# Reading a minibinder interface through its side chains

The target was a polyisoprenoid-binding protein from Pseudomonadota: MKRLFTALLIAASALATQAATLQPEKSDVSFTFKQMGVPVDGKFKKFEAQLDFDAKKPEAGKIAFTVDLGSVSLGDASFDEELAKPTWFDTKRNGKATFVSNGIKPTAPGKYDVAGKLTIKGASRDVVVPITVASGVASGSVAIRRLDFKIGDGEWADTSMVANDVIVKFKLAFAGI

The starting design was a 63-residue minibinder: LSEEDLEFLRVLKRMAERMIEEARELGEEGVPREEVERIIREIERKFRDKARRFLAQKAREAQ

This is the structural model for those sequences.
């Protein structure tokens, strides 16, 4: 009896470690914001994701996502360097943005609302991220208010210069889902 | 003006220059010349107004 219980617990632990594997070369994390009313696109070149998700039991799933803020690109080296400064991302002190899920709710076939905590520059906010999961790809978009995280503070808090709303789009390809 | 203030103005100017470059590219894509020139004038006005307000604020802080 005790030996069979122990063997079963070990087997359950082994199954829990088979999370999906992110394929970075097939994945994209991008954003769009308005600069004096004109859309500007950026992307992050380095990110990680951990997805423990079973479509048959979506509410039991877990999602953790990490972006290397120092990997940001606006396609211009001088602006990329500006974004690393304390006024913007402050990448020396806050090199990563993180999202950790705390609830997953199905909304339609292959679609989910992922509640979780977004942390950028030492500030955290509860957000709900709608995602679509199809063919091994988790995709979606979410609006972020940059000033909630003090991204572009001081003189750059003027939203007529750089809009408060930033639309983040993601396409995260996984092996094993 | 502090070094931080000068850096703000440099970044503000670089932002306007990039926006003007992108507006000129619209002309190459077929947007009418008069519309491109109006867009550029609006960019220049917004940059000038922001820089003027910033310098006025800094002058008041020095009093």
């Amino acid at each position: 009896m005790k030996r069979l219980f122990t063997a079963l617990l070990i087997a359950a632990s082994a199954l829990a470690t088979q999370a999906a594997t992110l394929q970075p070369e097939k994945s994209d994390v991008s954003f769009t914001f308005k600069q004096m009313g004109v859309p500007v696109d950026g992307k992050f070149k380095k990110f990680e994701a951990q997805l423990d998700f079973d479509a048959k039991k979506p509410e039991a799933g877990k999602i953790a996502f990490t972006v290397d803020l120092g990997s940001v690109s606006l396609g211009d080296a001088s602006f990329d360097e500006e974004l690393a400064k304390p006024t913007w991302f402050d990448t020396k002190r806050n090199g990563k943005a993180t999202f950790v899920s705390n609830g997953i709710k199905p909304t339609a076939p292959g679609k989910y609302d992922v509640a979780g905590k977004l942390t950028i520059k030492g500030a955290s906010r509860d957000v709900v991220v709608p995602i679509t999961v199809a063919s091994g790809v988790a995709s979606g978009s979410v609006a972020i208010r940059r000033l909630d995280f003090k991204i572009g503070d001081g003189e750059w808090a003027d939203t007529s210069m750089v809009a408060n709303d930033v639309i983040v789009k993601f396409k995260l390809a996984f092996a094993g889902i | 003006l502090s070094e931080e203030d000068l850096e703000f103005l440099r970044v503000l100017k670089r932002m306007a220059e990039r926006m003007i470059e992108e507006a000129r590219e619209l002309g190459e894509e077929g947007v009418p010349r008069e519309e491109v020139e109006r867009i550029i004038r609006e960019i220049e006005r917004k940059f000038r107004d922001k820089a003027r307000r910033f310098l006025a604020q800094k002058a008041r802080e020095a009093q």

The site on the target included a strand-and-loop stretch from Gln35 to Asp41, a patch around Phe79 and Glu82, and a segment from Glu155 to Val162, where acidic residues accompanied the hydrophobic Trp156 and Met161. The binder faced it with two helices.

Every structure here was predicted, and every outcome was computed from those models rather than measured. Each candidate was made from, and compared with, the best design so far, called the template. All changes were to the binder.

## p.Arg18Ser

Predicted affinity held steady with p.Arg18Ser. On helix 1, arginine had hydrogen-bonded to the backbone of target Leu74 and rested against target Phe79. Serine kept only the Phe79 contact, suggesting that the hydrogen bond was dispensable.

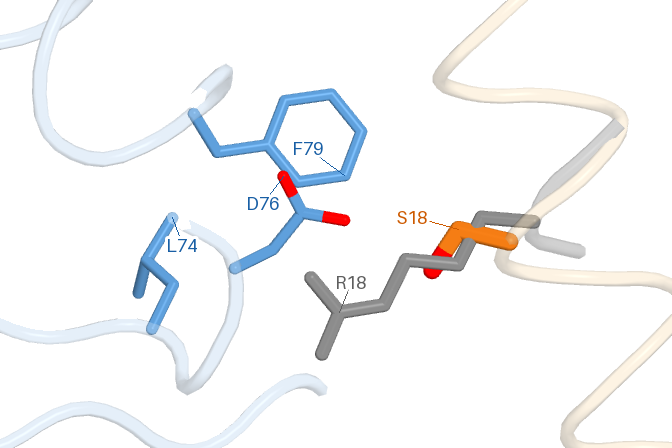
The p.Arg18Ser change, old side chain gray and new orange, with target Leu74, Asp76 and Phe79 in blue. Throughout, dashed lines are the polar contacts of just the one model drawn; the text goes by what most predictions agree on, which may be fewer bonds.

## p.Phe8Asn

With p.Phe8Asn, predicted affinity fell sharply. The helix 1 phenylalanine had lain against target Glu155 and Trp156, and the candidate could not be placed reliably on the target. A small polar amide probably could not replace the ring's broad nonpolar surface.

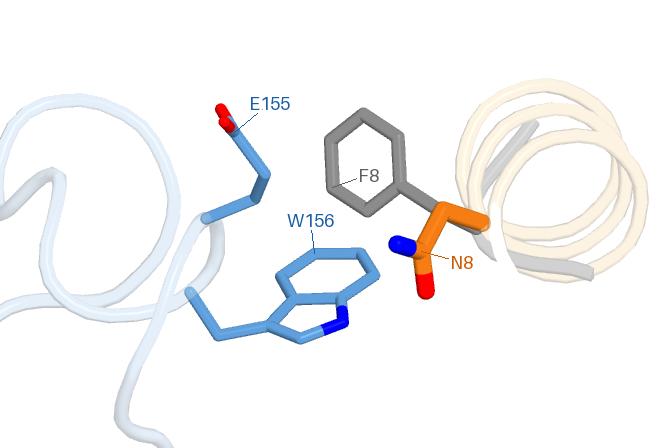
The p.Phe8Asn candidate laid onto the template's pose, with target Glu155 and Trp156.

## p.Met15Ile + p.Arg18His + p.Lys46Tyr

The combination p.Met15Ile + p.Arg18His + p.Lys46Tyr underperformed in silico. Ile15 kept methionine's contacts with target Gln35 and Trp156 and added Phe79. His18 lost the bond to target Leu74, while Tyr46, on helix 2, met target Met36 as lysine had. These contacts did not single out a cause.

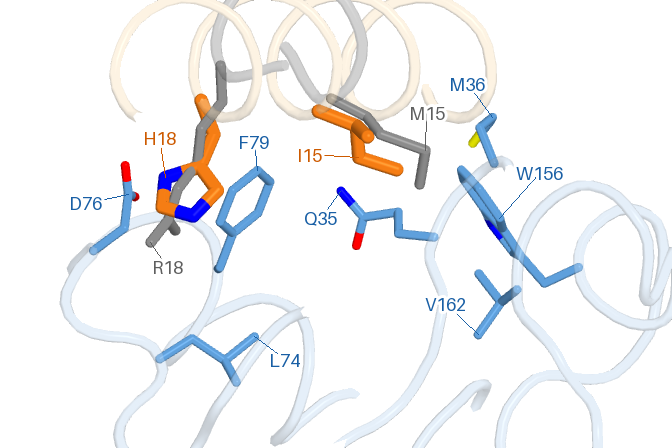
The p.Met15Ile and p.Arg18His changes, with target residues including Gln35, Leu74, Phe79 and Trp156.

## p.Phe8Ile + p.Met15Ile + p.Phe54Arg

Together, p.Phe8Ile + p.Met15Ile + p.Phe54Arg were computed to be strongly unfavorable. The original residues had covered target Gln35, Glu155 and Trp156, and no dependable binding geometry emerged without them. Losing two aromatic rings may have mattered, but the effects could not be separated.

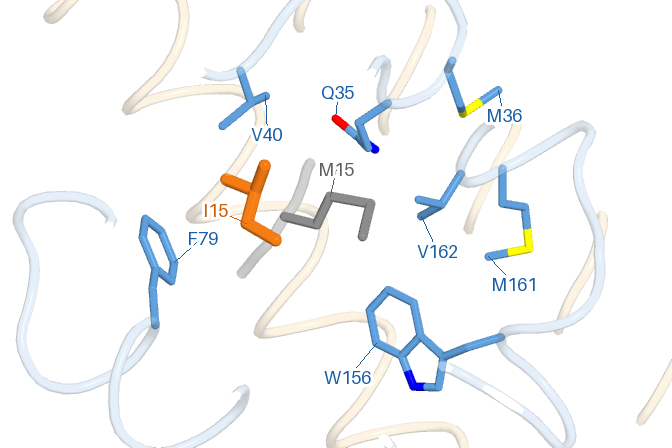
The p.Met15Ile change, with target residues including Gln35, Met36 and Trp156.

## p.Leu12Ser

The p.Leu12Ser candidate was far inferior by the score. Leucine had reached from helix 1 to target Met161, and with serine the binder's placement became uncertain. This position likely needed hydrophobic bulk that a short hydroxyl side chain lacks.

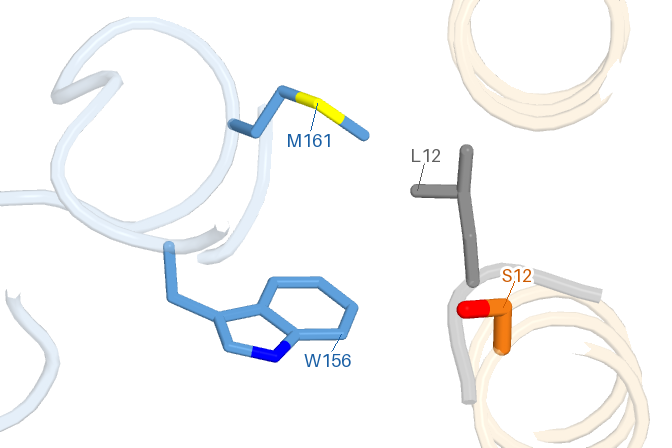
The p.Leu12Ser change beside target Trp156 and Met161.

## p.Ile43Val

Predicted affinity rose with p.Ile43Val, which became the template. Isoleucine on helix 2 had made no consistent target contact, and valine only grazed target Met36 and Val38. However, binder Leu12 shifted from target Met161 to Met36, which binder Met15 also picked up. Removing one carbon may have let the helices settle around that methionine.

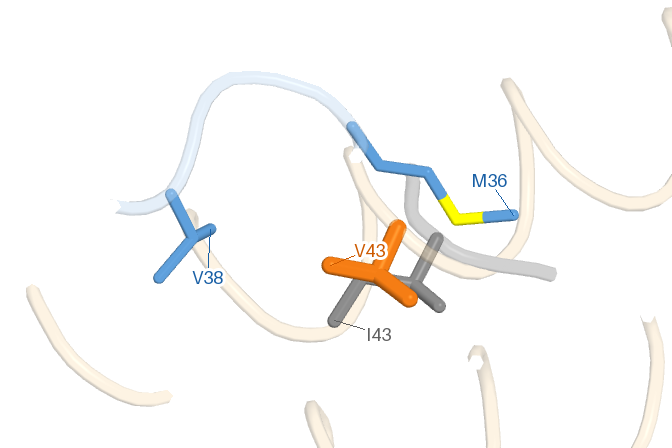
The p.Ile43Val change near target Met36 and Val38.

## p.Phe8Leu + p.Arg18His + p.Phe54Leu

The set p.Phe8Leu + p.Arg18His + p.Phe54Leu lowered predicted affinity. Leu8 still met target Glu155 and Trp156, but Leu54 scarcely reached Glu155, His18 lost the bond to target Leu74, and binder Leu12 left target Met36. Thinner packing could explain the drop, despite contacts gained elsewhere.

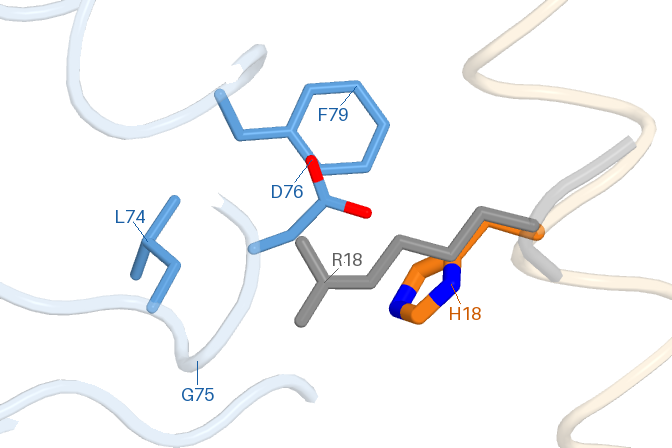
The p.Arg18His change with target Leu74, Gly75, Asp76 and Phe79.

## p.Lys46Tyr

On its own, p.Lys46Tyr underperformed by a wide margin in silico. Tyrosine kept lysine's contact with target Met36, added Met161 and hydrogen-bonded to Asp158. Meanwhile, binder Lys50 lost its salt bridge to that aspartate, and binder Leu12 and Met15 lost target Met36. The ring seemingly gained its contacts at the expense of more useful ones.

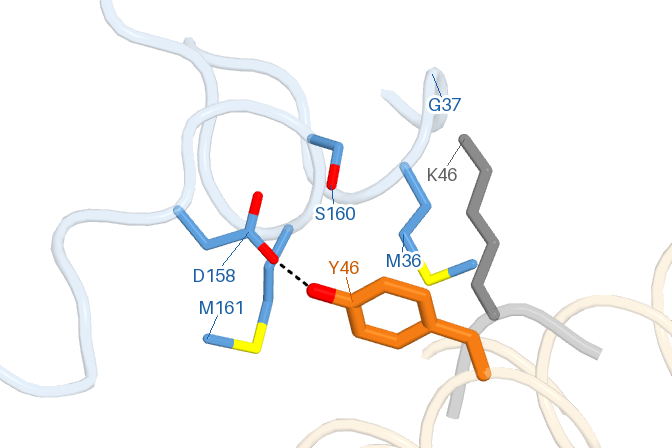
The p.Lys46Tyr change among target Met36, Gly37, Asp158, Ser160 and Met161.

## p.Phe8Tyr

The p.Phe8Tyr candidate outperformed the template in silico and replaced it. Tyrosine preserved the aromatic packing against target Glu155 and Trp156, while binder Met15 gained target Val162 and binder Met19 gained target Val40. The hydroxyl had no evident bonding partner, so the benefit may have been indirect.

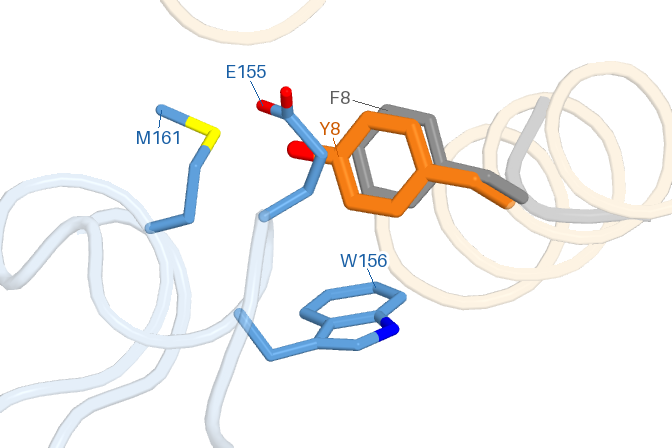
The p.Phe8Tyr change beside target Glu155, Trp156 and Met161.

## p.Met19Ser

The change p.Met19Ser was computed to be favorable and was carried forward. Methionine on helix 1 had leaned on target Gln35, Val38 and Val40. Serine kept Val38 and hydrogen-bonded to both the backbone and side chain of Gln35, which also gained a bond from the backbone of binder Met15. A small polar residue plausibly let the helix approach this strand more closely.

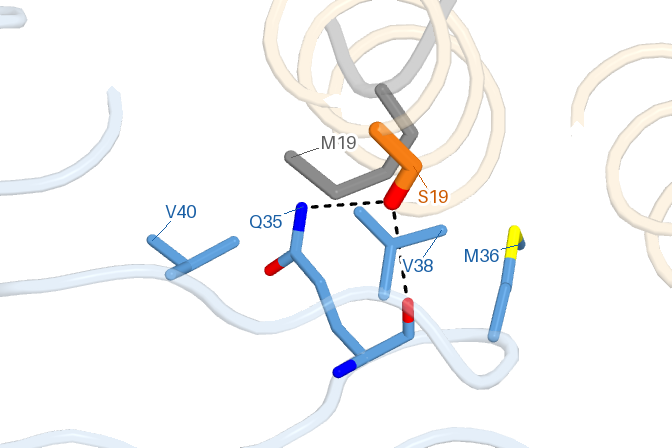
The p.Met19Ser change with target Gln35, Met36, Val38 and Val40.

## p.Val11Tyr

By the score, p.Val11Tyr tied with the template and was not kept. Tyrosine on helix 1 added target Phe79 to valine's contacts with Glu82 and Trp156. Binder Leu12 and Phe47 lost target Met161 and Met36, respectively, perhaps cancelling the gain.

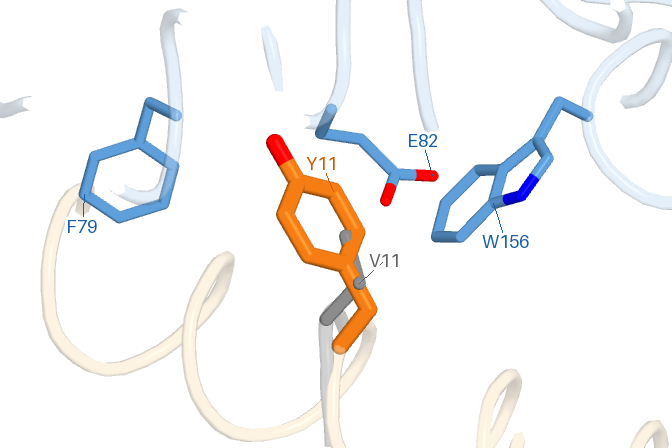
The p.Val11Tyr change near target Phe79, Glu82 and Trp156.

## p.Arg14Val + p.Met15Asn + p.Lys50Tyr

Predicted affinity fell steeply with p.Arg14Val + p.Met15Asn + p.Lys50Tyr. Arg14 had touched target Phe79, Met15 had nestled among target Gln35, Met36, Trp156 and Val162, and Lys50 had paired with target Asp158. The new complex could not be modelled with confidence. A polar amide in hydrophobic surroundings and a missing salt bridge were both plausible causes.

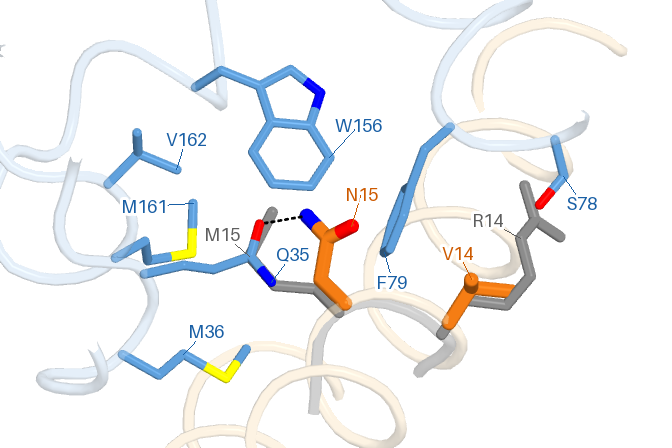
The p.Met15Asn and p.Arg14Val changes, with target residues including Gln35, Met36, Phe79 and Trp156.

## p.Phe47Leu

The p.Phe47Leu change was neutral in silico. Phenylalanine on helix 2 had pressed against target Met36, which leucine only brushed, so that contact apparently contributed little.

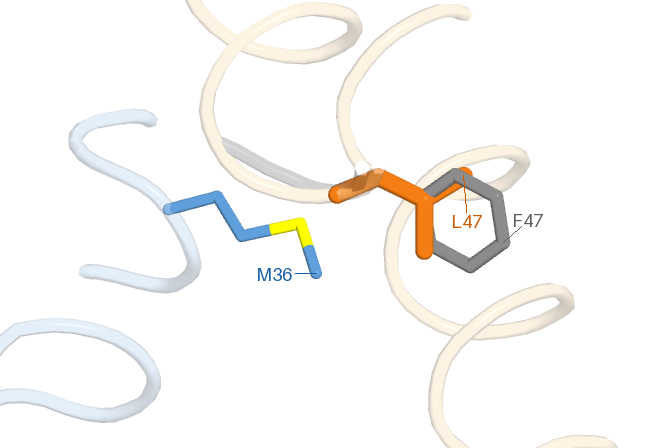
The p.Phe47Leu change beside target Met36.

## p.Glu22Ile

Predicted affinity hardly moved with p.Glu22Ile, and the template stood. Glutamate on helix 1 had skimmed target Val38, Pro39 and Val40. Isoleucine packed against both valines, but binder Ser19 lost its bond to the backbone of target Gln35, possibly an even trade.

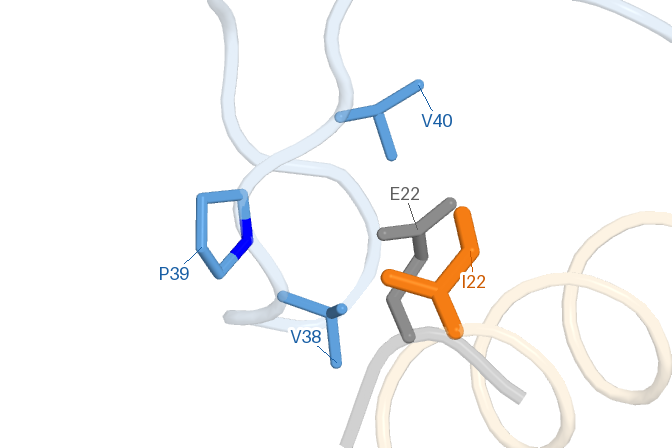
The p.Glu22Ile change with target Val38, Pro39 and Val40.

## p.Tyr8Phe + p.Glu22Arg + p.Ile39Met

The candidate p.Tyr8Phe + p.Glu22Arg + p.Ile39Met was superior by the score and became the template. Arg22 lay along target Val38, hydrogen-bonded to the Pro39 backbone and formed a salt bridge with Asp41. Met39, on helix 2, firmed up a marginal contact with target Val38, while Phe8 kept tyrosine's partners. Binder Ala23 and Leu26 also joined the interface. Reversing the charge near an aspartate was an appealing explanation, though no candidate isolated it.

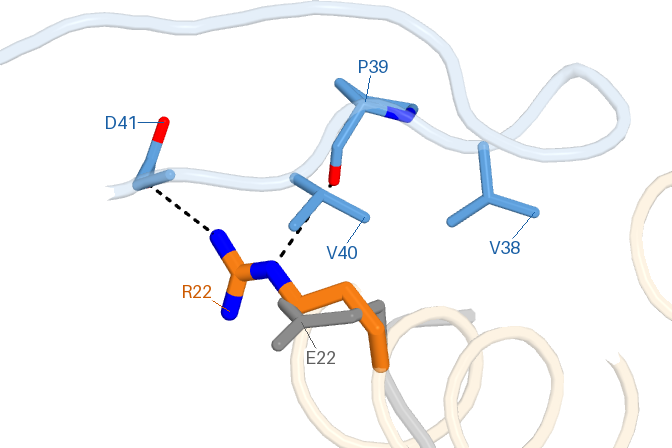
The p.Glu22Arg change with target Val38, Pro39, Val40 and Asp41.

## p.Met39Trp

With p.Met39Trp, the computed result was about the same, so methionine stayed. Tryptophan retained target Val38 and extended to Pro39, but the extra surface brought no apparent benefit.

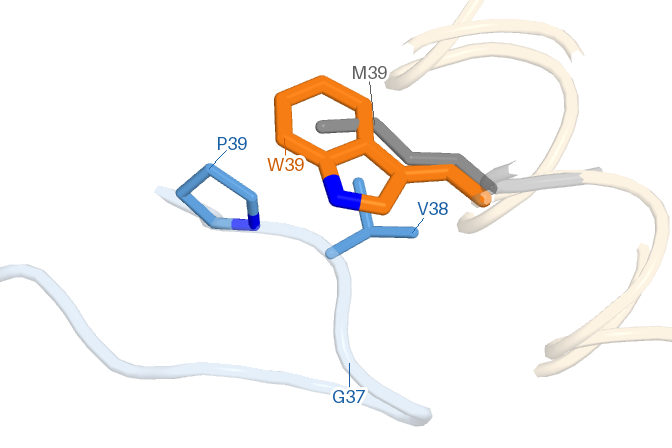
The p.Met39Trp change near target Gly37, Val38 and Pro39.

## p.Lys46His

The p.Lys46His candidate matched the template in silico without replacing it. Lysine had contacted target Met36 and Met161 and hydrogen-bonded to the Ser160 backbone. Histidine touched all three without that bond, and new contacts from binder Leu12 and Met15 to target Met161 may have compensated.

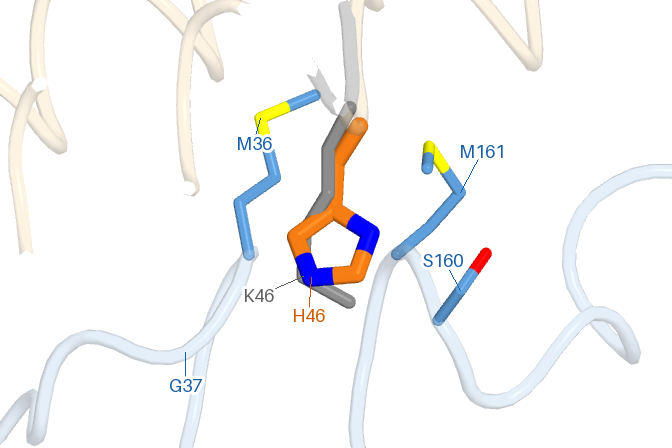
The p.Lys46His change among target Met36, Gly37, Ser160 and Met161.

## p.Lys46Val

Predicted affinity stayed level with p.Lys46Val, and lysine was retained. Valine also met target Met36, Ser160 and Met161 without the hydrogen bond, suggesting that a positive charge was optional here.

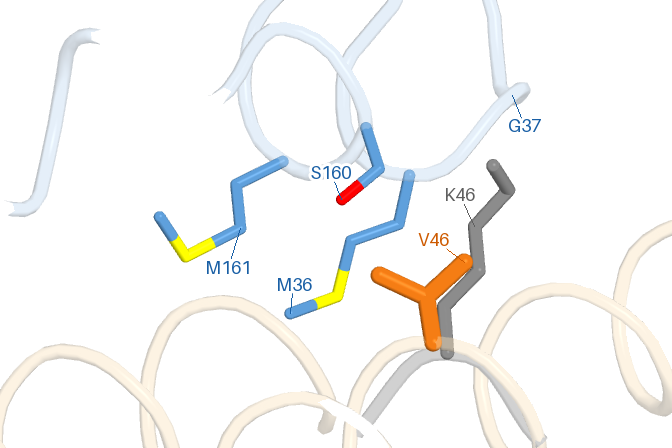
The p.Lys46Val change with target Met36, Gly37, Ser160 and Met161.

## p.Lys46Phe

The change p.Lys46Phe was computed to be unfavorable. Phenylalanine touched the same three target residues, but binder Leu12 lost target Trp156 and binder Ala23 lost target Val38. As with tyrosine, a large ring here may have disturbed packing elsewhere.

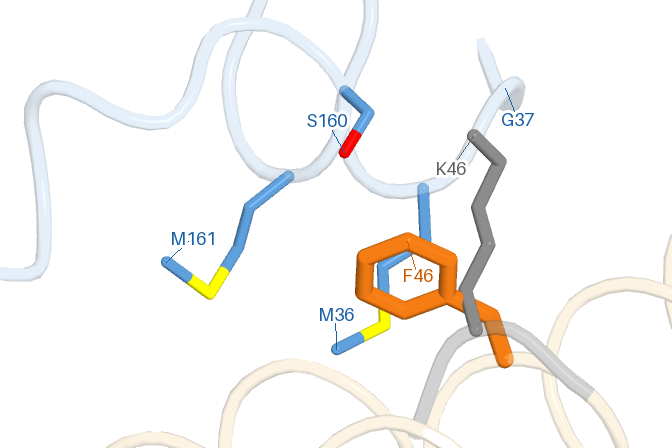
The p.Lys46Phe change beside target Met36, Gly37, Ser160 and Met161.

## The final design: p.Met19Ser + p.Glu22Arg + p.Ile39Met + p.Ile43Val

The best design overall was the last template: LSEEDLEFLRVLKRMAERSIERARELGEEGVPREEVERMIREVERKFRDKARRFLAQKAREAQ

It far outperformed the starting design in silico, and its interface was predicted with confidence.

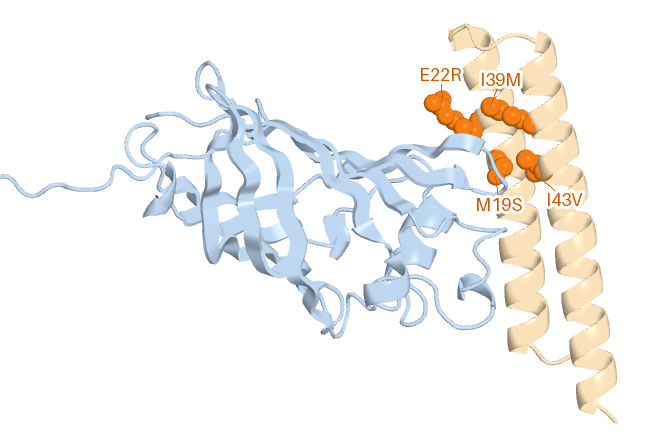
The final complex, target pale blue and binder pale orange, with side chains that differ from the start as orange spheres.

## What this target wants from a binder

The predictions favored a hydrophobic center on helix 1, with phenylalanine or tyrosine at position 8 against target Trp156, and binder Leu12 and Met15 against target Met36 and Trp156. Along the target's Gln35 to Asp41 stretch, they preferred a small hydrogen-bonding serine at binder position 19 and a compact valine at 43. Binder Arg22 and Met39 were favored as part of a combination.

Positive side chains complemented the target's acidic residues in the final model: binder Arg14 and Arg18 paired with target Asp76, binder Arg22 with target Asp41, and binder Lys50 with target Glu155 and Asp158. Binder positions 11, 18, 39 and 47 each tolerated a substitution, and added contacts alone did not ensure higher predicted affinity.

The predictions argued against small polar residues at binder positions 8 and 12, and less certainly at 15. At position 46 they accepted lysine, histidine or valine, but disfavored the larger rings of phenylalanine and tyrosine.